A tryptophan flanked by charged residues on a helix marks the binding site on YneA, a cell division suppressor from Priestia megaterium. We follow a 77-residue minibinder through rounds of replacements, each made on the best design so far, the current lead. All structures and outcomes here are computed predictions, plausible but untested by experiment.

The target sequence: MQQFLHSMKHYAIFFAVIAALTYVLTLVLGADKVDLDKYSTVTITKGDTLWELSNKYHNHHHLTTNEFVKWVEDVNDLNSDTAQSLSPGDKLYIPVLKKELHNQVAIEQ

The starting binder: PPPPPMSEEERDDYLAEELEEALAEEEEEEDGDVGEIRKALLRMIYKRRIIRMLLKLANKGGSPFLAFLVYFIIYNN

Modelled complex:
Amino acid sequence: MQQFLHSMKHYAIFFAVIAALTYVLTLVLGADKVDLDKYSTVTITKGDTLWELSNKYHNHHHLTTNEFVKWVEDVNDLNSDTAQSLSPGDKLYIPVLKKELHNQVAIEQ
Amino acid sequence: PPPPPMSEEERDDYLAEELEEALAEEEEEEDGDVGEIRKALLRMIYKRRIIRMLLKLANKGGSPFLAFLVYFIIYNN
């Protein structure tokens, strides 16, 4: 019995290392938050899509449409796979700095 | 228009490649606002990819019960 337990110490150490790595990974995965305070919000109107928003603010963001849409989905907890639609009156964060929107308002005219 | 027919995992994989190329073209640490946005987006994609892999492994390993047993073995050691 004790010889069997001695052999099992190698497995225990191996699993302990895996558990420690998993714990560290869980902390890293849960630690990062996007700083939303510096990003602009937009109020959703009837019929808006994320792709239309990307085009509307194209001059204020330098991302591809795919990057823009995915950022908005991730930050605002939207899921296009479930076909969740935007509700009119909802505010969404967009990857456009408040500073950028203030300086370039005239472009939208 | 409706969303593209691609799954969220496929969209993440495609976008991660695009972001990795864009960020790799930067010479050193960047102060650009676009670079910061791309780094955050890539980080969120990597987190989601890792979580999906962990969930797949737990399910593929037979059940959440198996993953739960592994956790208890490690915890009691």
């Amino acid at each position: 019995m004790q010889q069997f337990l001695h052999s099992m110490k190698h497995y225990a150490i191996f699993f302990a290392v895996i558990a420690a790595l998993t714990y560290v990974l869980t902390l890293v995965l849960g630690a990062d938050k996007v700083d939303l305070d510096k990003y602009s919000t937009v109020t959703i109107t009837k019929g808006d899509t994320l792709w239309e928003l990307s085009n509307k603010y194209h001059n204020h963001h330098h991302l591809t449409t795919n990057e823009f849409v995915k950022w908005v989905e991730d930050v605002n907890d939207l899921n296009s796979d479930t076909a969740q639609s935007l509700s009119p009156g909802d505010k969404l964060y967009i990857p456009v700095l408040k500073k950028e929107l203030h300086n370039q308002v005239a472009i939208e005219q | 228009p409706p969303p593209p027919p691609m799954s969220e995992e496929e969209r993440d994989d495609y976008l991660a490649e695009e972001l990795e190329e864009a960020l790799a073209e930067e010479e050193e640490e960047e102060d650009g606002d676009v670079g910061e946005i791309r780094k955050a987006l890539l980080r969120m994609i990597y987190k989601r990819r890792i979580i999906r892999m962990l969930l797949k492994l737990a399910n593929k390993g037979g059940s959440p019960f198996l993953a739960f047993l592994v956790y208890f073995i490690i915890y009691n050691n």

Round 1 makes the binder replacements P4→I, E18→N and L41→Y. P4 has no stable contact, E18 lies near the target's like-charged E67, and L41 nestles against target E67, K70 and W71. With this variant, binding is expected to fall sharply. No reliable pose emerges; tyrosine may be too bulky here, though its effect is not isolated.

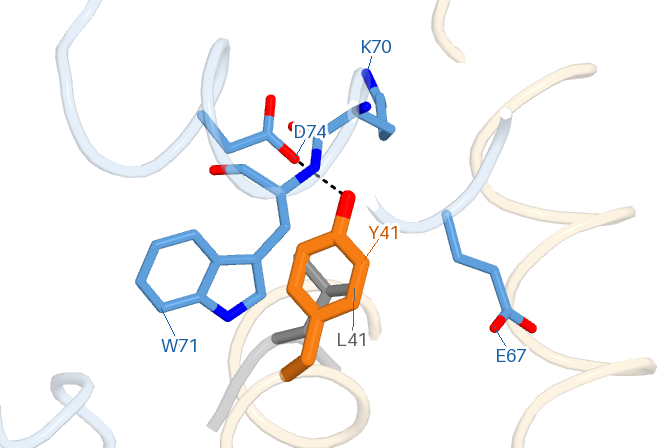
L41→Y beside target E67, K70, W71 and D74, with the old side chain gray, the new one orange and target residues blue. Throughout, dashed lines are the polar contacts of just the one model drawn; the discussion ignores those that don't recur across predictions.

Round 2 tries E18→Q, D33→W and N77→Y. E18 neighbors target E67, D33 touches target L97, and N77 has no regular partner. The binder is predicted to hold about as firmly as the current lead. W33 adds target K38, and Y77 hydrogen-bonds to the backbone of target L29 and G30, but binder E36 loses its salt bridge to K38, perhaps cancelling the gains.

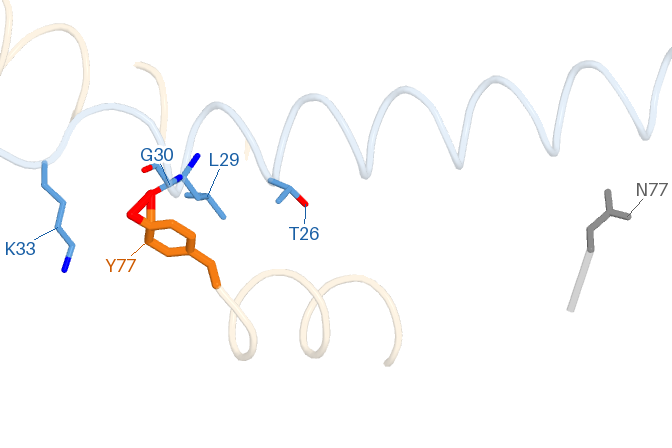
N77→Y near target L29 and G30, with the old binder overlaid on the new pose.

Round 3 combines P2→F, V34→N and L41→E. P2 lacks a partner, V34 touches target H62, and L41 meets target E67, K70 and W71. The mutant is predicted to bind far less avidly, and cannot be placed reliably. Burying a negative charge beside E67 is a plausible cause.

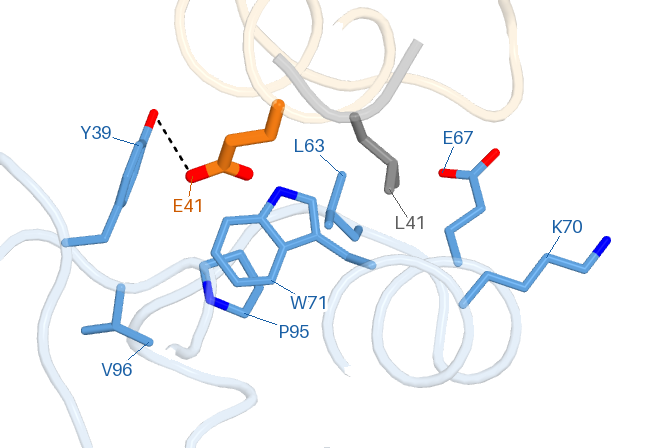
L41→E among target residues including E67, K70 and W71.

Round 4 brings P3→F, R11→D and E18→Q. P3 rests on target W51, and E18 is near target E67. R11, close to target K70, forms a salt bridge with target E73 and a hydrogen bond with S80. Binding is expected to decrease. The pose is uncertain, but aspartate may repel E73 where arginine attracted it.

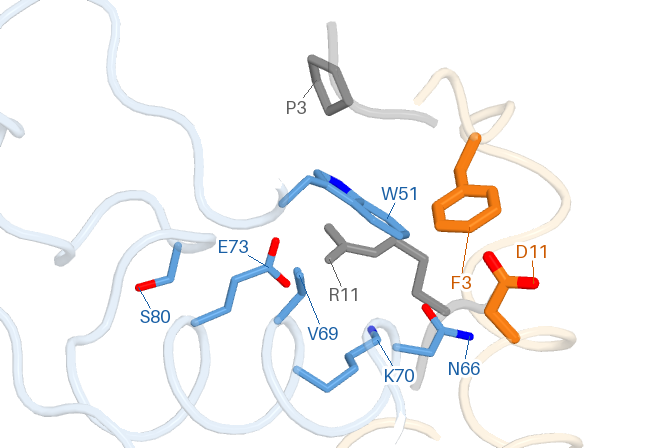
R11→D and P3→F with target W51, K70, E73 and S80.

Round 5 tests D33→E, R43→M, K47→F and I74→F. D33 touches target L97, R43 grazes target D32, K47 meets target L29 and pairs with D32, and I74 has no lasting contact. The modelled grip weakens. Without a trustworthy pose, removal of the K47 salt bridge is only a suspect.

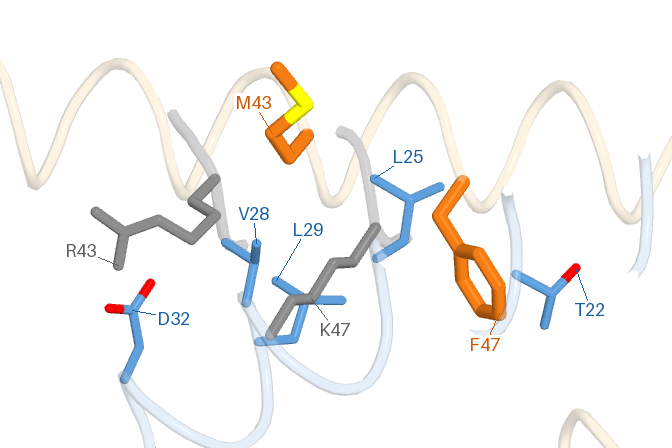
K47→F and R43→M near target L29 and D32.

Round 6 makes P3→Q, R38→K and I74→Y. P3 lies on target W51, R38 pairs with target E67, and I74 is unengaged. This mutant is predicted to bind much as the current lead does. Q3 keeps W51, while the new lysine trades the salt bridge for target L63, suggesting that this charge pair is replaceable.

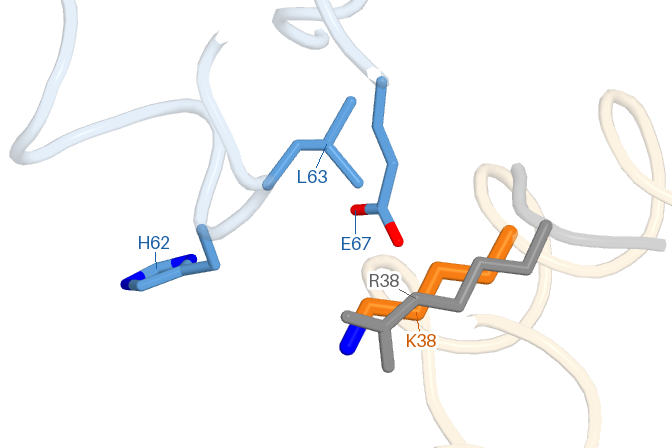
R38→K beside target H62, L63 and E67.

Round 7 introduces R11→W, R43→M and G61→A. R11 bonds to target E73 and S80, R43 brushes target D32, and G61 has no partner. Binding is expected to stay about level. W11 lies against target N66 and K70, and M43 against D32, so new packing may just repay the lost polar bonds.

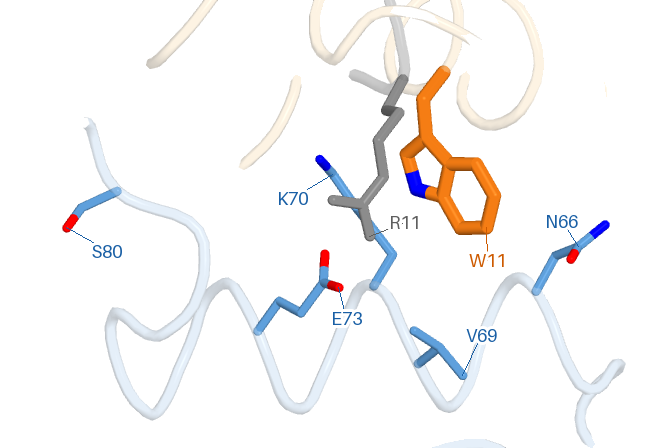
R11→W with target N66, K70, E73 and S80.

Round 8 tries P1→N, R11→L and D33→E. P1 skims target T49 and W51, R11 engages target E73 and S80, and D33 touches target L97. The predicted hold is about as firm as before. L11 finds no stable contact, while E33 pairs with target K99 but approaches the like-charged E100. These changes may balance.

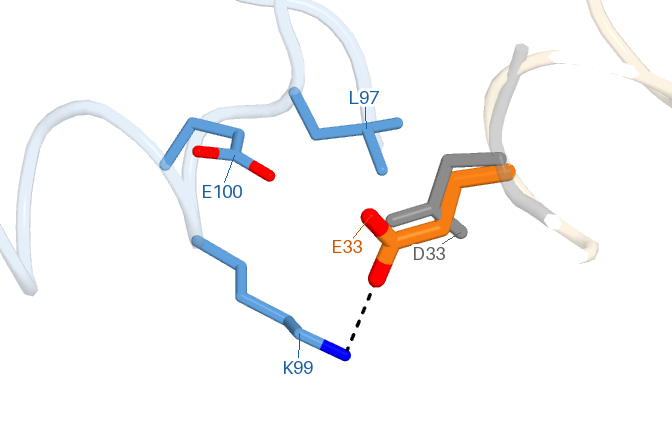
D33→E beside target L97, K99 and E100.

Round 9 combines I37→L, I50→T and N77→I. I37 sits among target Y39, L63, W71 and P95, I50 touches target L25, and N77 is unengaged. The mutant is expected to bind about as avidly as the current lead. The pose shifts: L37 loses L63, T50 meets target L29, and I77 reaches target L25 and T26, apparently redistributing contacts without net benefit.

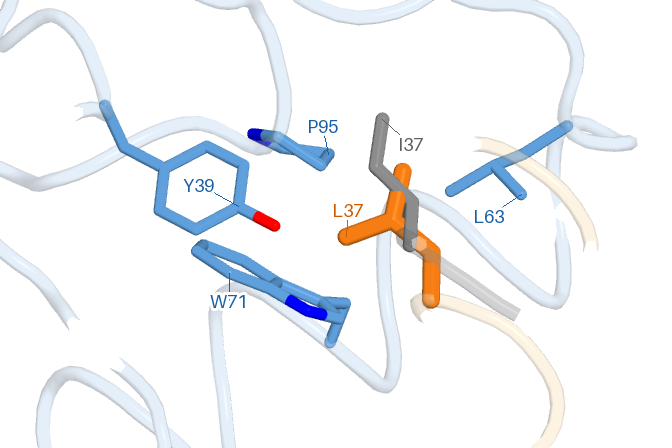
I37→L among target Y39, L63, W71 and P95.

Round 10 makes R11→W, L15→I and R43→M. R11 bonds to target E73 and S80, L15 spans target N66, E67 and K70, and R43 grazes target D32. Predicted binding stays roughly level, leaving the starting design as the current lead. W11 again meets N66 and K70, but I15 keeps only N66, perhaps because isoleucine branches close to the backbone.

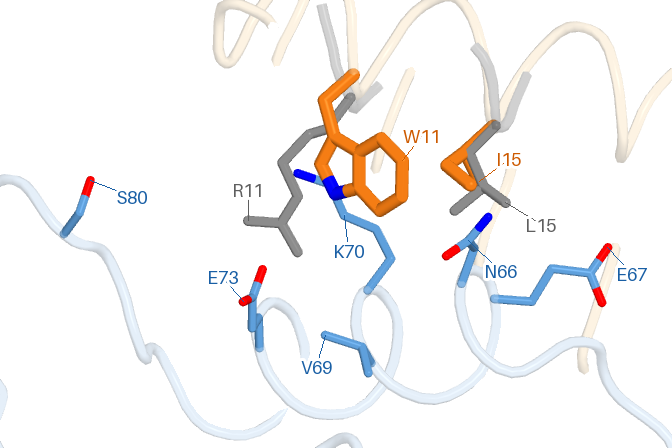
R11→W and L15→I with target N66, E67, K70 and E73.

Round 11 tests R11→W, L15→M and G32→P. R11 engages target E73 and S80, L15 covers target N66, E67 and K70, and G32 has no partner. With these, the binder is predicted to hold more firmly, and all three carry forward. W11 meets N66 and K70 and now hydrogen-bonds to E73, while M15 retains leucine's contacts. Tryptophan brought no net gain in earlier combinations, so flexible methionine may help it settle, or P32 may steady the start of the binder's third helix.

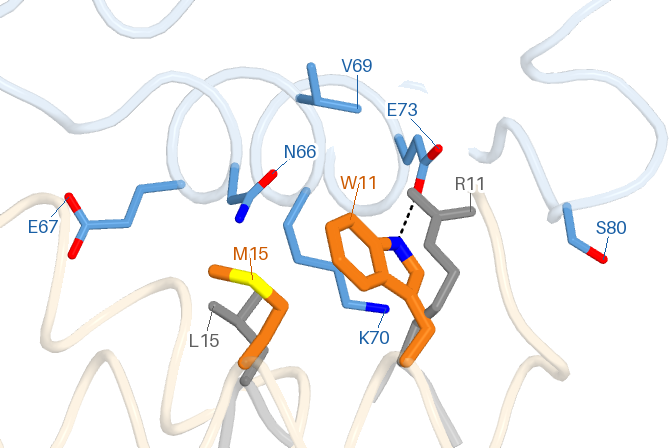
R11→W and L15→M with target N66, E67, K70 and E73.

Round 12 applies P5→D, M15→L and A22→I. P5 is unengaged, M15 spans target N66, E67 and K70, and A22 brushes E67. The mutant is predicted to bind less avidly than the current lead. L15 keeps only K70, and binder W11 loses target K70 and E73, hinting that positions 11 and 15 cooperate.

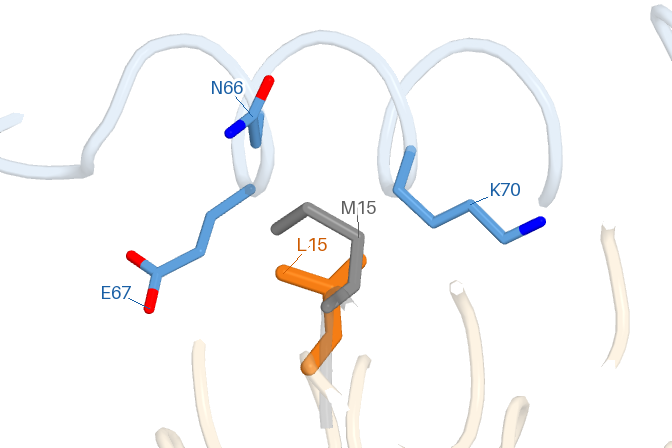
M15→L beside target N66, E67 and K70.

Round 13 brings D12→Y, Y14→T and F65→I. D12 forms a salt bridge with target K70, Y14 skims target N66, and F65 rests on target F15. Binding is expected to drop steeply, and no dependable pose results. Losing the salt bridge may matter, but any of the three could contribute.

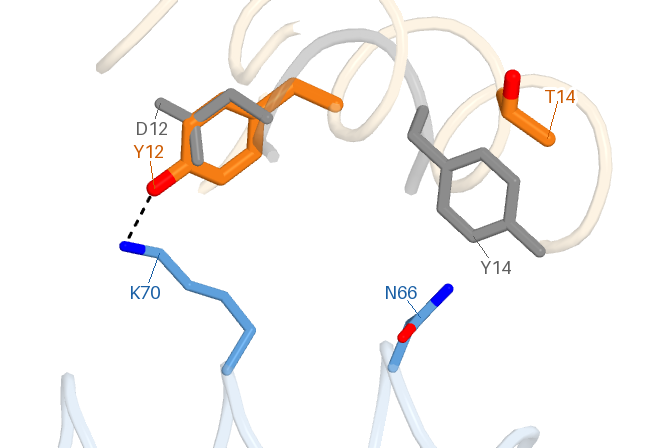
D12→Y and Y14→T near target N66 and K70.

Round 14 tries M15→L, E36→Q, R48→Y and F65→L. M15 covers target N66, E67 and K70; E36 and R48 pair with target K38 and D74, respectively; F65 touches target F15. The predicted hold is far weaker. The pose is unresolved, though removing two salt bridges together could be costly.

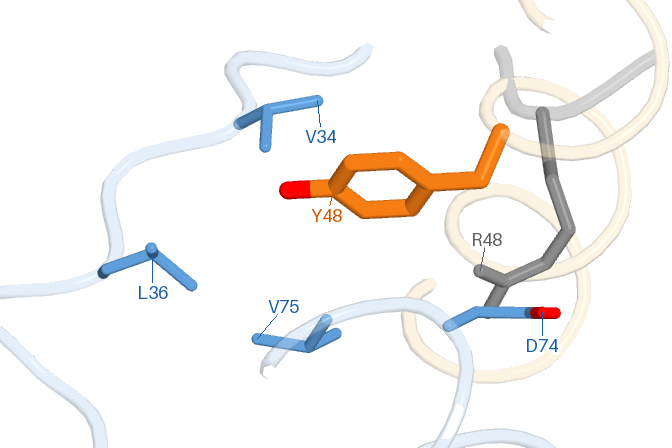
R48→Y near target D74 and V75, with the old binder overlaid on the new pose.

Round 15 combines P1→G, A40→E, L69→A and Y75→A. P1 and Y75 lack stable contacts, A40 grazes target V34, and L69 skims target I18 and T22. The mutant is predicted to bind more avidly and becomes the current lead. E40 reaches target V34, hydrogen-bonds to target Y39 and forms a salt bridge with target K38. Its added length and charge make it the likeliest contributor, although all four replacements arrive together.

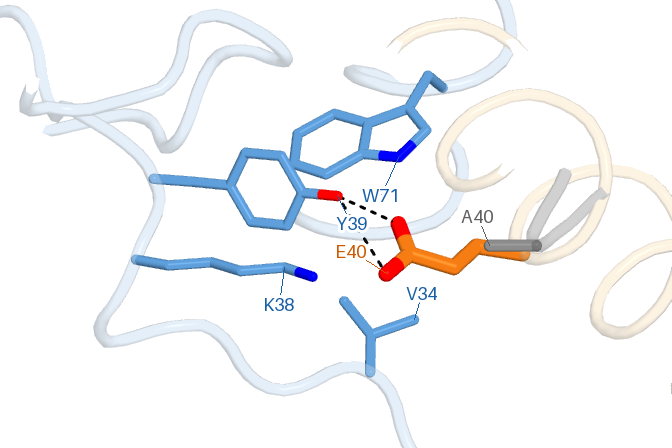
A40→E with target V34, K38, Y39 and W71.

Round 16 makes K60→A, G61→S and F65→A. Only F65 has a regular partner, target F15. Binding is expected to increase slightly, and all three are kept. A65 still touches F15, and binder I37 regains target W71, a contact lost in the previous round. The ring at 65 seems dispensable, but the contacts do not clearly explain the gain.

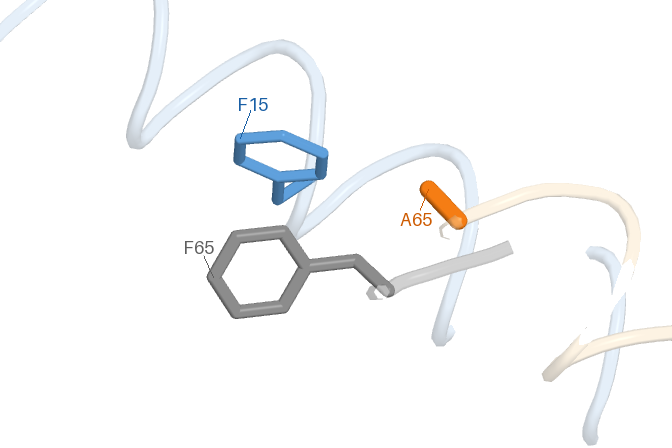
F65→A beside target F15.

Round 17 tests W11→L, M15→L and E40→P. W11 engages target N66, K70 and E73, M15 covers target N66, E67 and K70, and E40 meets target V34 and Y39. The binder is predicted to hold less firmly. L15 keeps its contacts, but L11 disengages and P40 retains only V34. The lost hydrogen bonds probably hurt, and proline may also distort the helix.

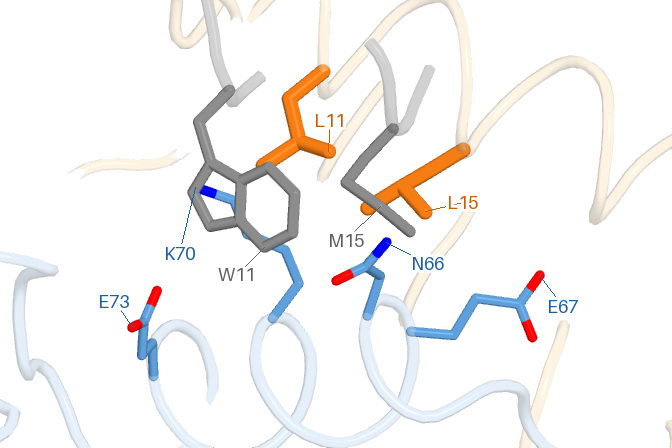
M15→L and W11→L with target N66, E67, K70 and E73.

Round 18 introduces M15→L, E29→N and E40→V. M15 spans target N66, E67 and K70, E29 has no partner, and E40 engages target V34 and Y39. The mutant is expected to bind much like the current lead, which stays. V40 lies against target V34 and W71. L15 keeps its contacts, yet binder W11 again loses target K70 and E73. Valine's packing and new salt bridges elsewhere may compensate.

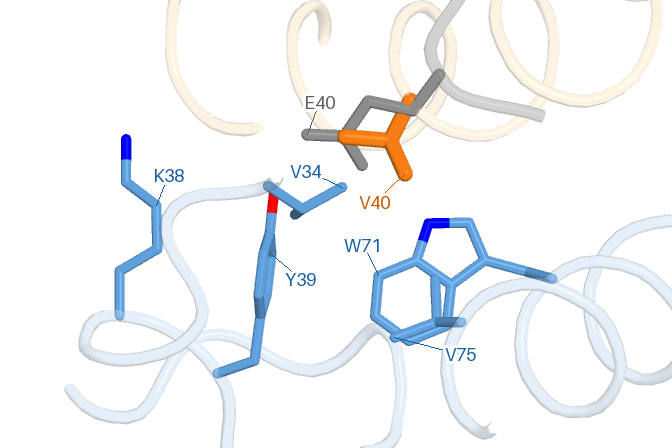
E40→V among target V34, K38, Y39, W71 and V75.

The best design overall comes from round 16 and carries P1→G, R11→W, L15→M, G32→P, A40→E, K60→A, G61→S, F65→A, L69→A and Y75→A. It is predicted to bind far better than the start, with moderate confidence in the modelled interface.

Its sequence: GPPPPMSEEEWDDYMAEELEEALAEEEEEEDPDVGEIRKELLRMIYKRRIIRMLLKLANASGSPALAFAVYFIIANN

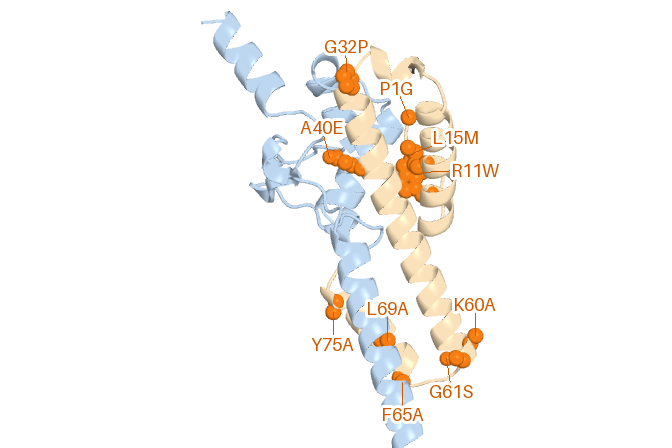
The final complex, with the target pale blue, the binder pale orange and side chains that differ from the start as orange spheres.

For this target, the predictions favor a hydrophobic center on the binder's third helix, with I37 and L41 against target W71 and its neighbors. Leucine is tolerated at 37, whereas variants with tyrosine or glutamate at 41 fare far worse. Around that center, binder D12, E36 and R48 complement target K70, K38 and D74. Position 40 suits a side chain larger than alanine, either glutamate reaching target Y39 or valine reaching W71.

On the first helix, the favored pair is W11 and M15, covering target N66, E67 and K70 and hydrogen-bonding to E73. The fourth helix lies along the target's largely hydrophobic stretch from F15 to T26, where alanine suffices at binder positions 65 and 69.

Because replacements come in groups, the warnings are inferences. The predictions lean against aspartate at binder position 11, proline at 40, bulk or charge at 41, and aromatic rings in place of the charged residues at 12, 47 and 48.